# Shaping a nanobody against a Bacillales antibiotic biosynthesis monooxygenase

Target monooxygenase, possibly one domain of the full protein: MESIVITAILKPKENMADQLLTELNKVLEASRAEAGCLNYVLHQSIEDDTFVLHETWKDKGALESHVASQHYQEYRANTADLVARREVFKLKTV

Starting nanobody: QVQLQESGGGLVQAGGSLRLSCAASGNIFVLDSMGWYRQAPGKEREFVAAIFWGDKMLYADSVKGRFTISRDNAKNTVYLQMNSLKPEDTAVYYCASLLDNYWGQGTQVTVSS

Here is the predicted structure of the unmutated complex.
């Protein structure tokens, strides 16, 4: 199976960027430890407080295991009120 | 575009049962996994239950054995059967996509002692 690339774009709510970064760093560390995680990199825009995650998962099963993980569930729960907008692109490499 | 609408909340005595429904517009079950989260007053939102693309299920420890998540793909609906309810289960319950960012508006569940 081909790897799956995820790009997630997270715009924090006003005054929530530091809290959002804290949660993103937690999920980043745990996600990189997953056996199916091939890449997991966090960026912040140099022009505003927007964060971008670039992720590569071995296959669909690896992505599903990631989404099922405790650290992912906690990340979604803990960031629900910190983000103004979250966009997720599920990508294949062309 | 996906929209999620919860229903089935209400007031129930401790030990009682409720069944929450989450109707999705669009073909979300093909593209994502679905879950339930809850938020009590003054607390952070917490994970409750999830059902995944391959019908794998996950539950928070606090609800295992009492809550059951299920889905009906023909009706494009996810359910949360809540049995043996406790006052601690009182919260607004949200249906959500687990990977994408679709959330319902929430339905109130109140469990009286």
């Amino acid at each position: 199976m081909e790897s799956i690339v995820i790009t997630a774009i997270l715009k924090p709510k006003e005054n929530m960027a530091d809290q959002l970064l804290t949660e993103l760093n937690k999920v980043l560390e745990a996600s990189r430890a997953e056996a199916g995680c091939l890449n997991y990199v966090l960026h912040q825009s140099i022009e505003d407080d927007t964060f971008v995650l670039h992720e590569t998962w071995k296959d669909k099963g690896a992505l599903e295991s990631h989404v099922a993980s405790q650290h992912y569930q906690e990340y979604r729960a803990n960031t629900a009120d910190l983000v103004a907008r979250r966009e997720v692109f599920k990508l294949k490499t062309v | 575009q996906v929209q999620l609408q919860e229903s089935g909340g209400g007031l129930v005595q401790a030990g009682g049962s409720l069944r929450l429904s989450c109707a999705a517009s669009g073909n979300i079950f093909v593209l994502d996994s679905m879950g339930w989260y809850r938020q009590a007053p003054g607390k952070e939102r917490e994970f409750v239950a999830a059902i995944f693309w391959g019908d794998k299920m996950l539950y928070a420890d606090s609800v295992k054995g009492r809550f059951t998540i299920s889905r009906d793909n023909a009706k494009n609906t996810v359910y949360l059967q809540m049995n043996s309810l406790k006052p601690e289960d009182t919260a607004v319950y949200y249906c959500a996509s687990l990977l994408d960012n679709y959330w319902g508006q929430g339905t109130q569940v109140t469990v009286s002692s």

The site has a helical part, spanning target Lys60 to Asp81, and a strand carrying target Arg86, Val88 and Lys90. The nanobody's CDR2 and framework rest on the helices, while CDR3 bridges helix and strand. Numbering is sequential along each chain, and residues belong to the nanobody unless marked as the target's.

Every structure and outcome here is a computational prediction, with no laboratory measurement behind it. Each trial alters the baseline, the best design so far, and only improvements are carried forward.

## CDR2 and CDR3 across the site

Is predicted binding increased, decreased or unchanged by F52I/L98M/D100G? Essentially unchanged, so the starting design remains the baseline. Ile52 rests on target Glu64 instead of target Val67 and Ala68, and Met98 also lets go of target Val67. Gly100 keeps its backbone hydrogen bonds but cannot form a salt bridge to target Lys90. Asp32 takes over that pairing, which may cushion the loss.

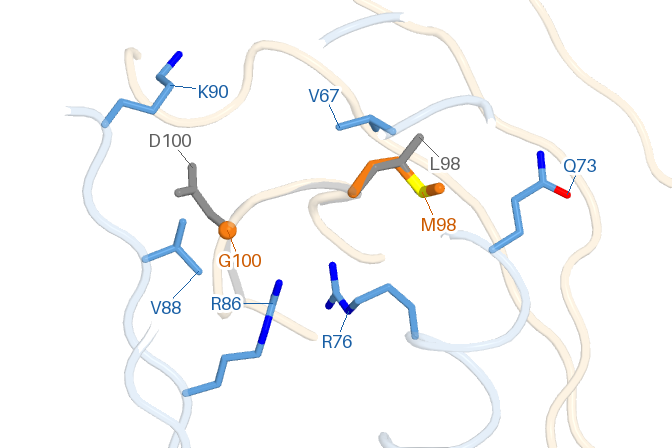
L98M/D100G near target Val67, Arg76, Arg86 and Lys90, with old side chains gray, new ones orange and target residues blue. Here and below, any dashes link polar atoms that lie close in one sampled model; the text counts only contacts that most of the models share.

Does N101R give tighter, looser or the same modelled binding? Looser. Asn101 lies against target Arg86, whereas the arginine variant cannot be placed reliably on the target. Repulsion from target Arg86 and nearby target Arg76 is a plausible cause, though there are no dependable contacts to confirm it.

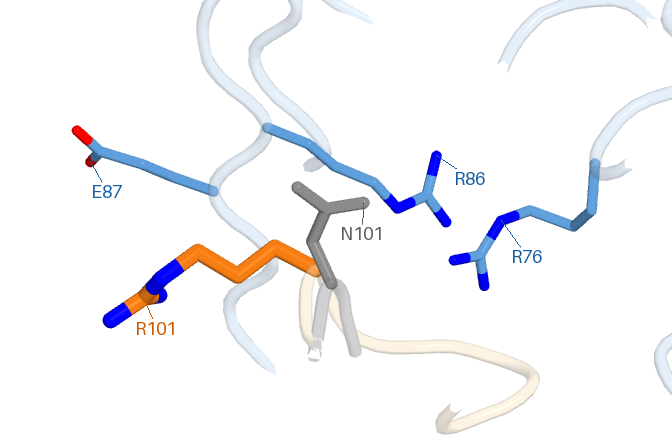
N101R with target Arg76, Arg86 and Glu87.

Is G54S a neutral substitution as far as predicted binding goes? No, it is beneficial, and it joins the baseline. Gly54 only grazes target Glu64, but Ser54 hydrogen-bonds to it through both backbone and side chain. A small hydroxyl is a good partner for a carboxylate, and these new bonds probably explain the gain.

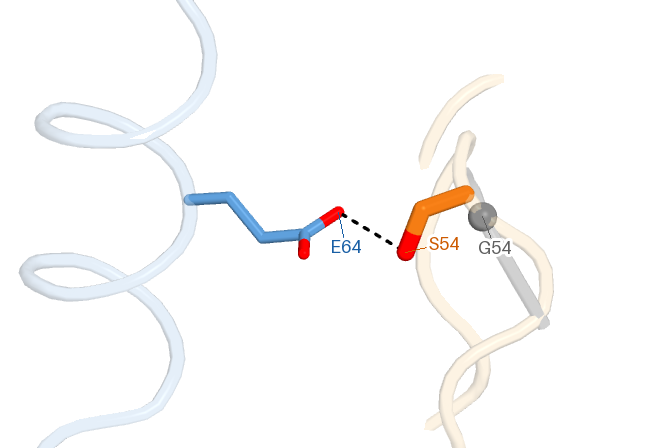
G54S beside target Glu64.

What happens to computed affinity when F52L/N101Q is introduced? It rises sharply, and both substitutions enter the baseline. The smaller Leu52 stays on target Glu64 and Ala68 while releasing target Val67. Gln101, longer than asparagine but still uncharged, continues to lean on target Arg86. Elsewhere, Trp103 gains contact with target Arg76, and Tyr37 loses its hydrogen bond to target Gln73. The nanobody may be settling into a better fit, but neither substitution can be credited alone.

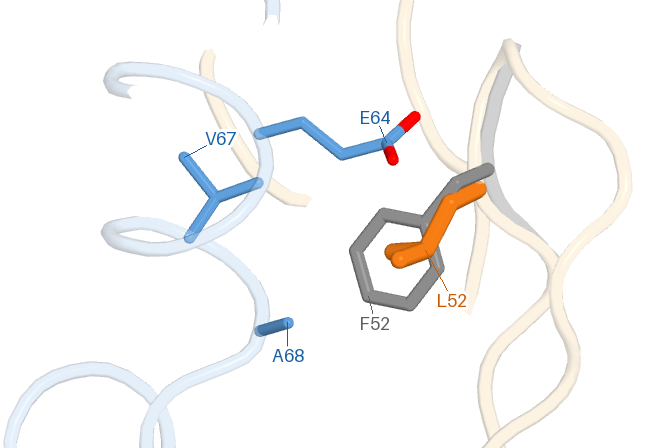
F52L with target Glu64, Val67 and Ala68.

## CDR3 between helix and strand

Which is expected to bind more tightly, L58F/L98P/Q101E or the baseline? The baseline, by a wide margin. Phe58 meets target Ala68 as leucine does, while Pro98 keeps the backbone bonds but loses target Val67. Glu101 forms salt bridges with target Arg76 and Arg86, yet Tyr37 and Trp103 both come away from target Arg76. The new charge pairs apparently cannot make up for the lost packing.

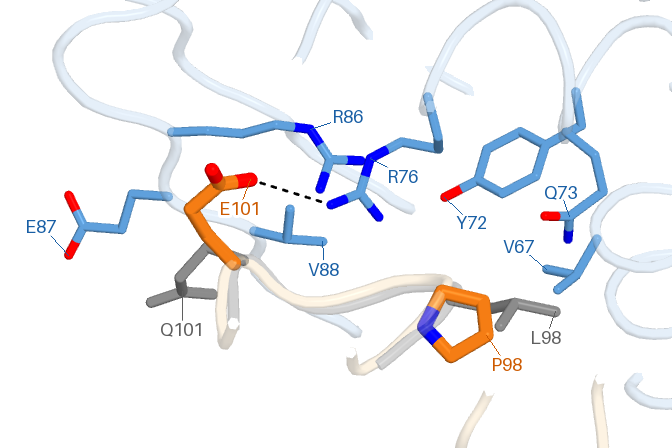
L98P/Q101E among target Val67, Tyr72, Arg76 and Arg86.

Is the L98E variant predicted to bind less well than the baseline? No, about as well, so the baseline stands. Glu98 still reaches target Val67 and adds a salt bridge to target Arg76. Its neighbour Leu99, however, loses contact with target Val88 and a backbone bond to target Arg86. The gains and losses may simply cancel.

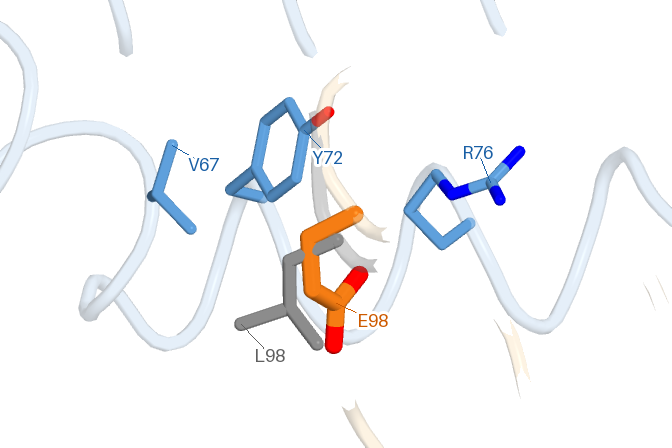
L98E with target Val67, Tyr72 and Arg76.

Does L98G/L99R/Y102F leave modelled binding increased, decreased or unchanged? Greatly decreased. In the baseline, Leu99 nestles among target Leu63, Val67, Val88 and Lys90, whereas Arg99 merely brushes target Arg86. Gly98 loses the helix contacts, and position 102 stays marginal with either ring. Replacing two hydrophobic side chains with a flexible glycine and a charge probably unseats the loop.

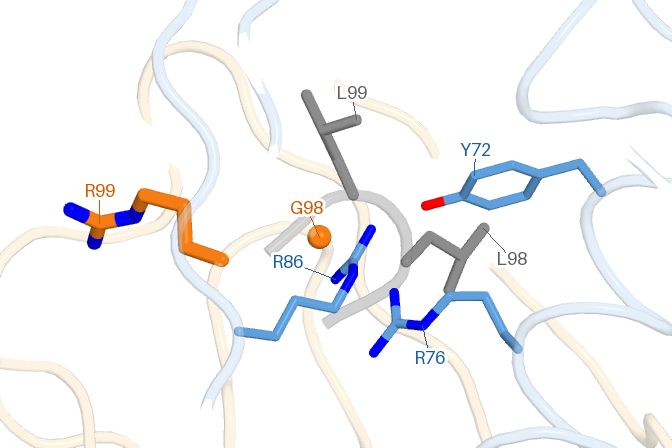
L98G/L99R near target Tyr72, Arg76 and Arg86, with the old nanobody laid onto the new pose.

## The edge of CDR2

Is predicted binding tighter, looser or the same with K56R? About the same, and the baseline is kept. Lys56 has no lasting contact with the target, and Arg56 only skims target Ala68. Exchanging one positive side chain for another at the rim seems to matter little.

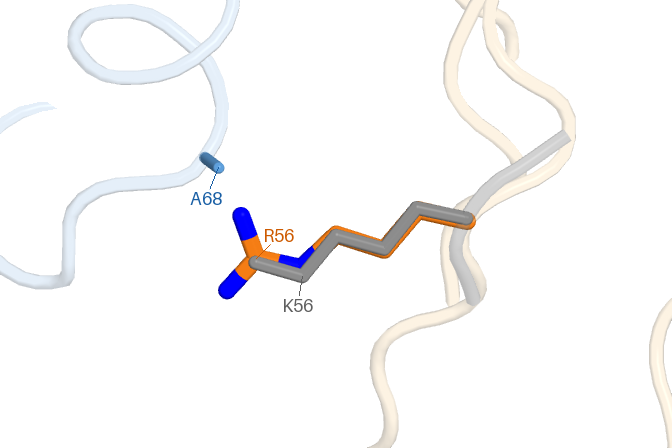
K56R beside target Ala68.

## The CDR3 core and its flanking loops

Is S97E/L98S/D100N neutral for computed binding? No, it is strongly detrimental. Glu97 and Ser98 preserve their backbone bonds to the helix, but serine falls short of target Val67. Asn100 gives up the salt bridge to target Lys90 and the backbone bond to target Arg86, bonding instead to the backbone of target Val88. Polar contacts appear elsewhere, but Leu99 and Trp103 each lose some packing, which may count for more.

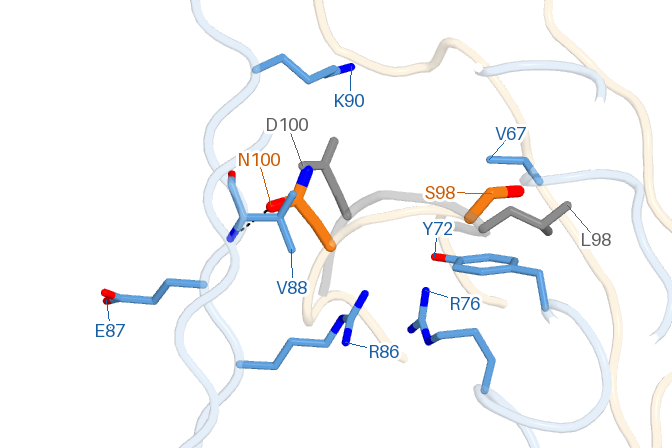
L98S/D100N with target Val67, Arg76, Arg86, Val88 and Lys90.

What happens to predicted affinity with L98W? It falls steeply. Leu98 packs against target Val67, and tryptophan extends that contact over target Ala68, Tyr72 and Gln73. Meanwhile, Leu99 loses its hold on target Arg86 and Val88, and Asp100 loses its backbone bond to target Arg76. The bulky ring appears to gain its contacts by displacing the rest of the loop.

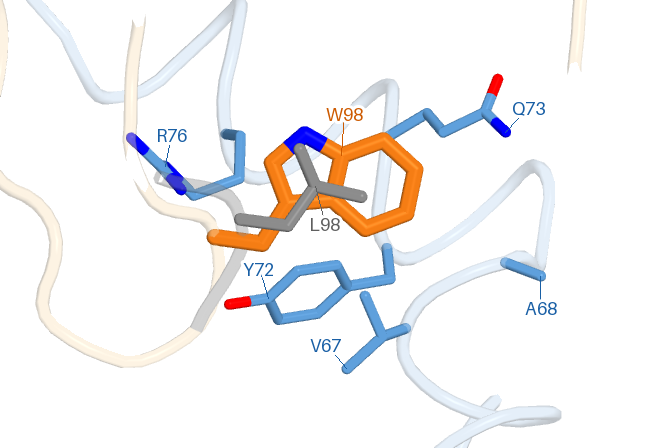
L98W against target Val67, Ala68, Tyr72, Gln73 and Arg76.

Between S54R/L99S/D100S and the baseline, which is modelled as the tighter binder? The baseline, by far. No trustworthy bound arrangement emerges for the variant, so only the old contacts offer clues. The substitutions remove the hydroxyl that bonds to target Glu64, the leucine that covers the hydrophobic patch and the carboxylate paired with target Lys90. Their separate costs are unknown.

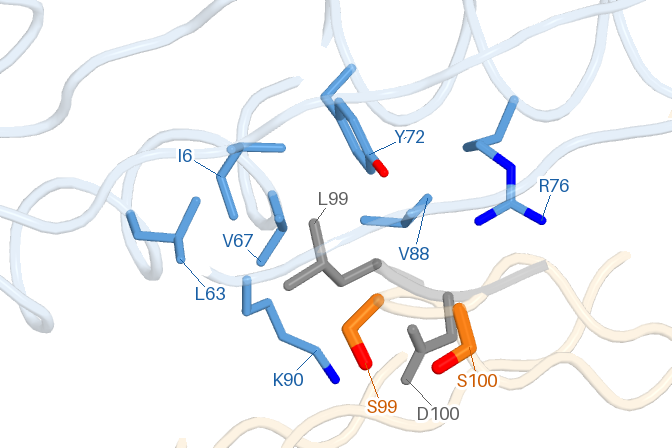
L99S/D100S laid onto the earlier design's pose, near target Leu63, Val67, Val88 and Lys90.

Is L31V/L98A/Q101D expected to bind less well than the baseline? Yes, less well. In CDR1, Val31 loses only a glancing contact with target Lys60. Ala98 retains the backbone bonds but no longer reaches target Val67. Asp101 stays against target Arg86 without forming a salt bridge, and Trp103 parts from target Arg76. Thinner packing along the helix is one possible explanation.

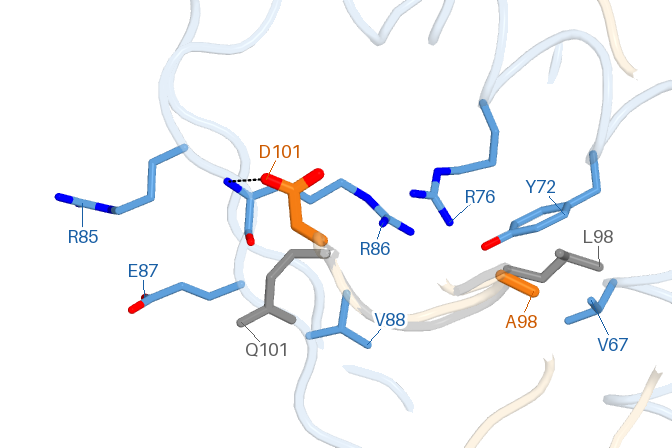
L98A/Q101D with target Val67, Tyr72, Arg76 and Arg86.

Is computed binding increased, decreased or unchanged by L99W? Greatly decreased. Trp99 keeps target Leu63, Val67 and Lys90 and reaches target Ile6, on a strand. However, it loses leucine's contact with target Val88 and the backbone bond to target Arg86, and Leu52 slips off target Ala68. Although the patch is largely hydrophobic, an indole seems too big to sit there with the backbone in place.

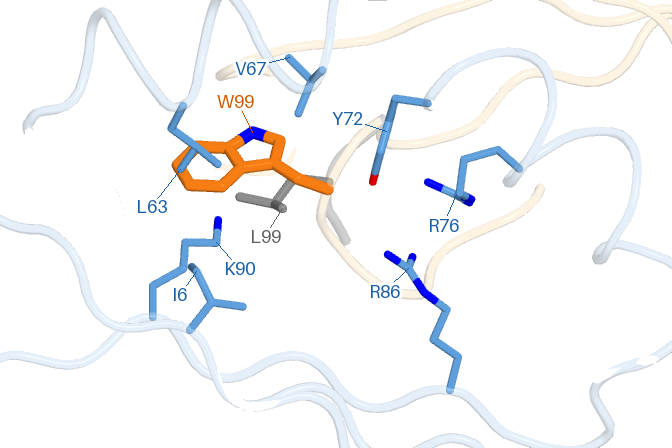
L99W among target Ile6, Leu63, Val67, Arg86 and Lys90.

Does L99F/D100L make predicted binding tighter, looser or the same? Looser. Phe99 keeps all of leucine's contacts and adds target Ile6 and Tyr72. Leu100 preserves the backbone bonds, trading the salt bridge to target Lys90 for contact with target Val88. Leu52 again leaves target Ala68, perhaps reflecting a shifted fit, but the contacts do not clearly explain the decline.

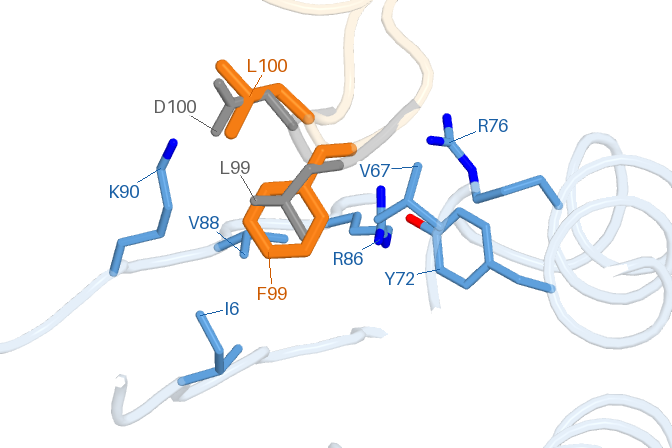
L99F/D100L with target Ile6, Tyr72, Val88 and Lys90.

Is S54R/L98M neutral in its modelled effect on binding? No, it is detrimental. Met98 reproduces leucine's contacts, while Arg54 loses serine's hydrogen bonds to target Glu64 and finds no stable partner. Leu52 also separates from that glutamate. The contacts point toward CDR2 as the source of the loss, although neither substitution is tested alone.

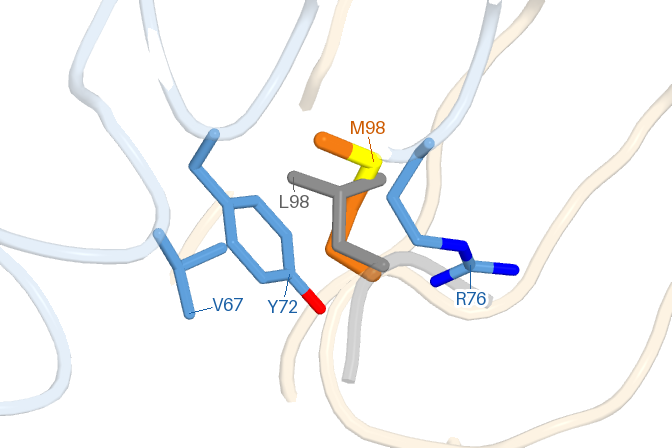
L98M beside target Val67, Tyr72 and Arg76.

What happens to expected affinity when S97H/L99K is introduced? It drops sharply. His97 keeps serine's backbone bond to target Arg76. Lys99 lies along the hydrophobic patch and forms a salt bridge with target Glu55, but loses target Val88 and Lys90. It also gives up the backbone bond to target Arg86 and brings a positive charge close to that arginine. This setting probably costs the lysine more than its salt bridge returns.

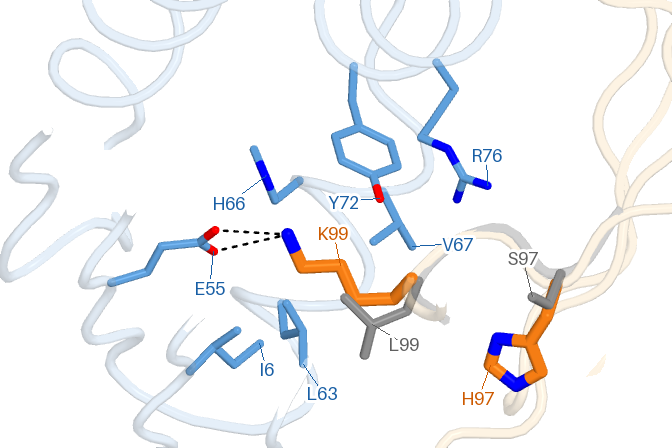
S97H/L99K with target Ile6, Glu55, Leu63, Val67 and Arg76.

## Both loops along the helix and strand

Which is predicted to bind more tightly, K56R/L98E/D100Y or the baseline? The variant, which becomes the new baseline. Arg56 remains peripheral, and Glu98 keeps leucine's contacts, this time without a salt bridge. Tyr100 preserves the backbone bonds to target Arg76 and Arg86, exchanging the charge pair with target Lys90 for packing against target Val88. Leu99 loses target Val67. Since K56R and L98E are each neutral alone, the gain likely involves Tyr100, either by itself or together with them.

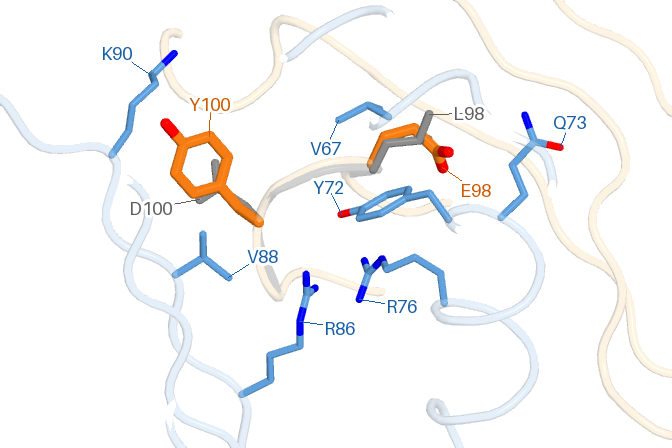
L98E/D100Y among target Val67, Arg76, Arg86, Val88 and Lys90.

Is L52F/E98A/Q101D computed to bind less well than this baseline? Yes, much less well. Phe52 adds contact with target Val67 while Ala98 loses it. Asp101 gains a salt bridge to target Arg76 but lacks glutamine's hydrogen bond to the backbone of target Val88. Tyr100 also loses its backbone bond to target Arg86, and Leu99 leaves target Leu63, suggesting that the whole loop sits less well.

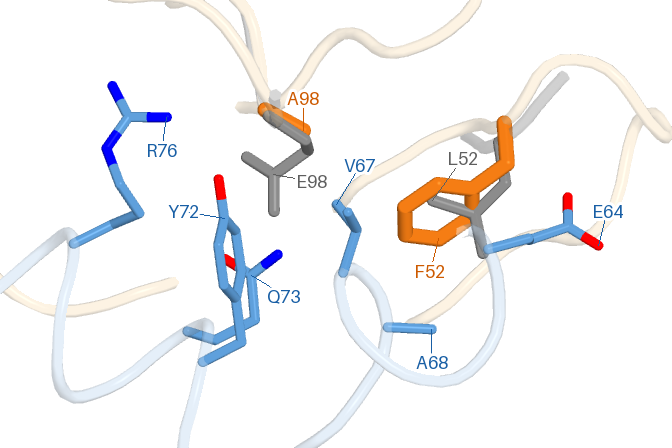
L52F/E98A with target Glu64, Val67, Ala68 and Arg76.

## The interface as a whole

The best design carries F52L/G54S/K56R/L98E/D100Y/N101Q. Its interface is modelled with confidence, and it is predicted to bind far better than the starting nanobody.

Final nanobody: QVQLQESGGGLVQAGGSLRLSCAASGNIFVLDSMGWYRQAPGKEREFVAAILWSDRMLYADSVKGRFTISRDNAKNTVYLQMNSLKPEDTAVYYCASELYQYWGQGTQVTVSS

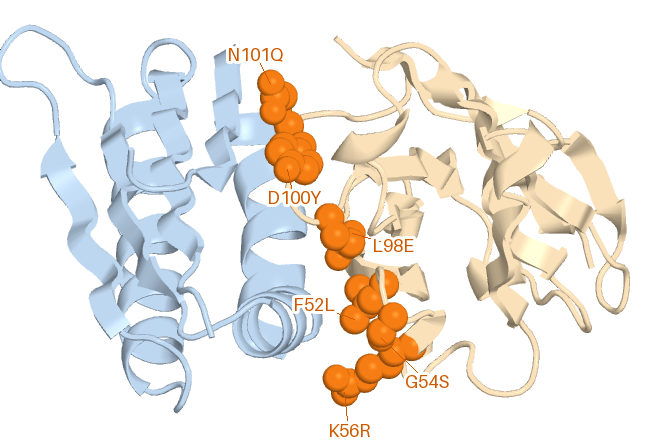
The final complex, with the target pale blue, the nanobody pale orange and side chains that differ from the start as orange spheres.

The predictions favor a CDR3 whose backbone, from positions 97 to 100, hydrogen-bonds to target Tyr72, Arg76 and Arg86. Position 99 is best served by leucine, set against target Ile6, Leu63, Val88 and Lys90. Every variant replacing it fares worse, though only tryptophan is tested alone. Position 98 suits a medium-length side chain that reaches target Val67, such as leucine or glutamate. Position 100 can do without a negative charge, and the best design places tyrosine there, against target Val88. At 101, the favored combination has an uncharged glutamine beside target Arg86.

In CDR2, the predictions favor a small hydrogen-bond donor, serine, at 54 to meet target Glu64, with leucine at 52 as part of the best combination. Trp53 and Leu58, along with framework Tyr37, Arg45, Phe47 and Trp103, complete the contact with the helices.

The predictions argue against tryptophan at 98 or 99 and arginine at 101. With less certainty, because these appear only in combinations, they also disfavor arginine at 54, proline or very small residues at 98, polar or positive residues at 99, and acids at 101. On this target, an extra salt bridge or a larger ring is unlikely to help if it disturbs the backbone bonds and packing around it.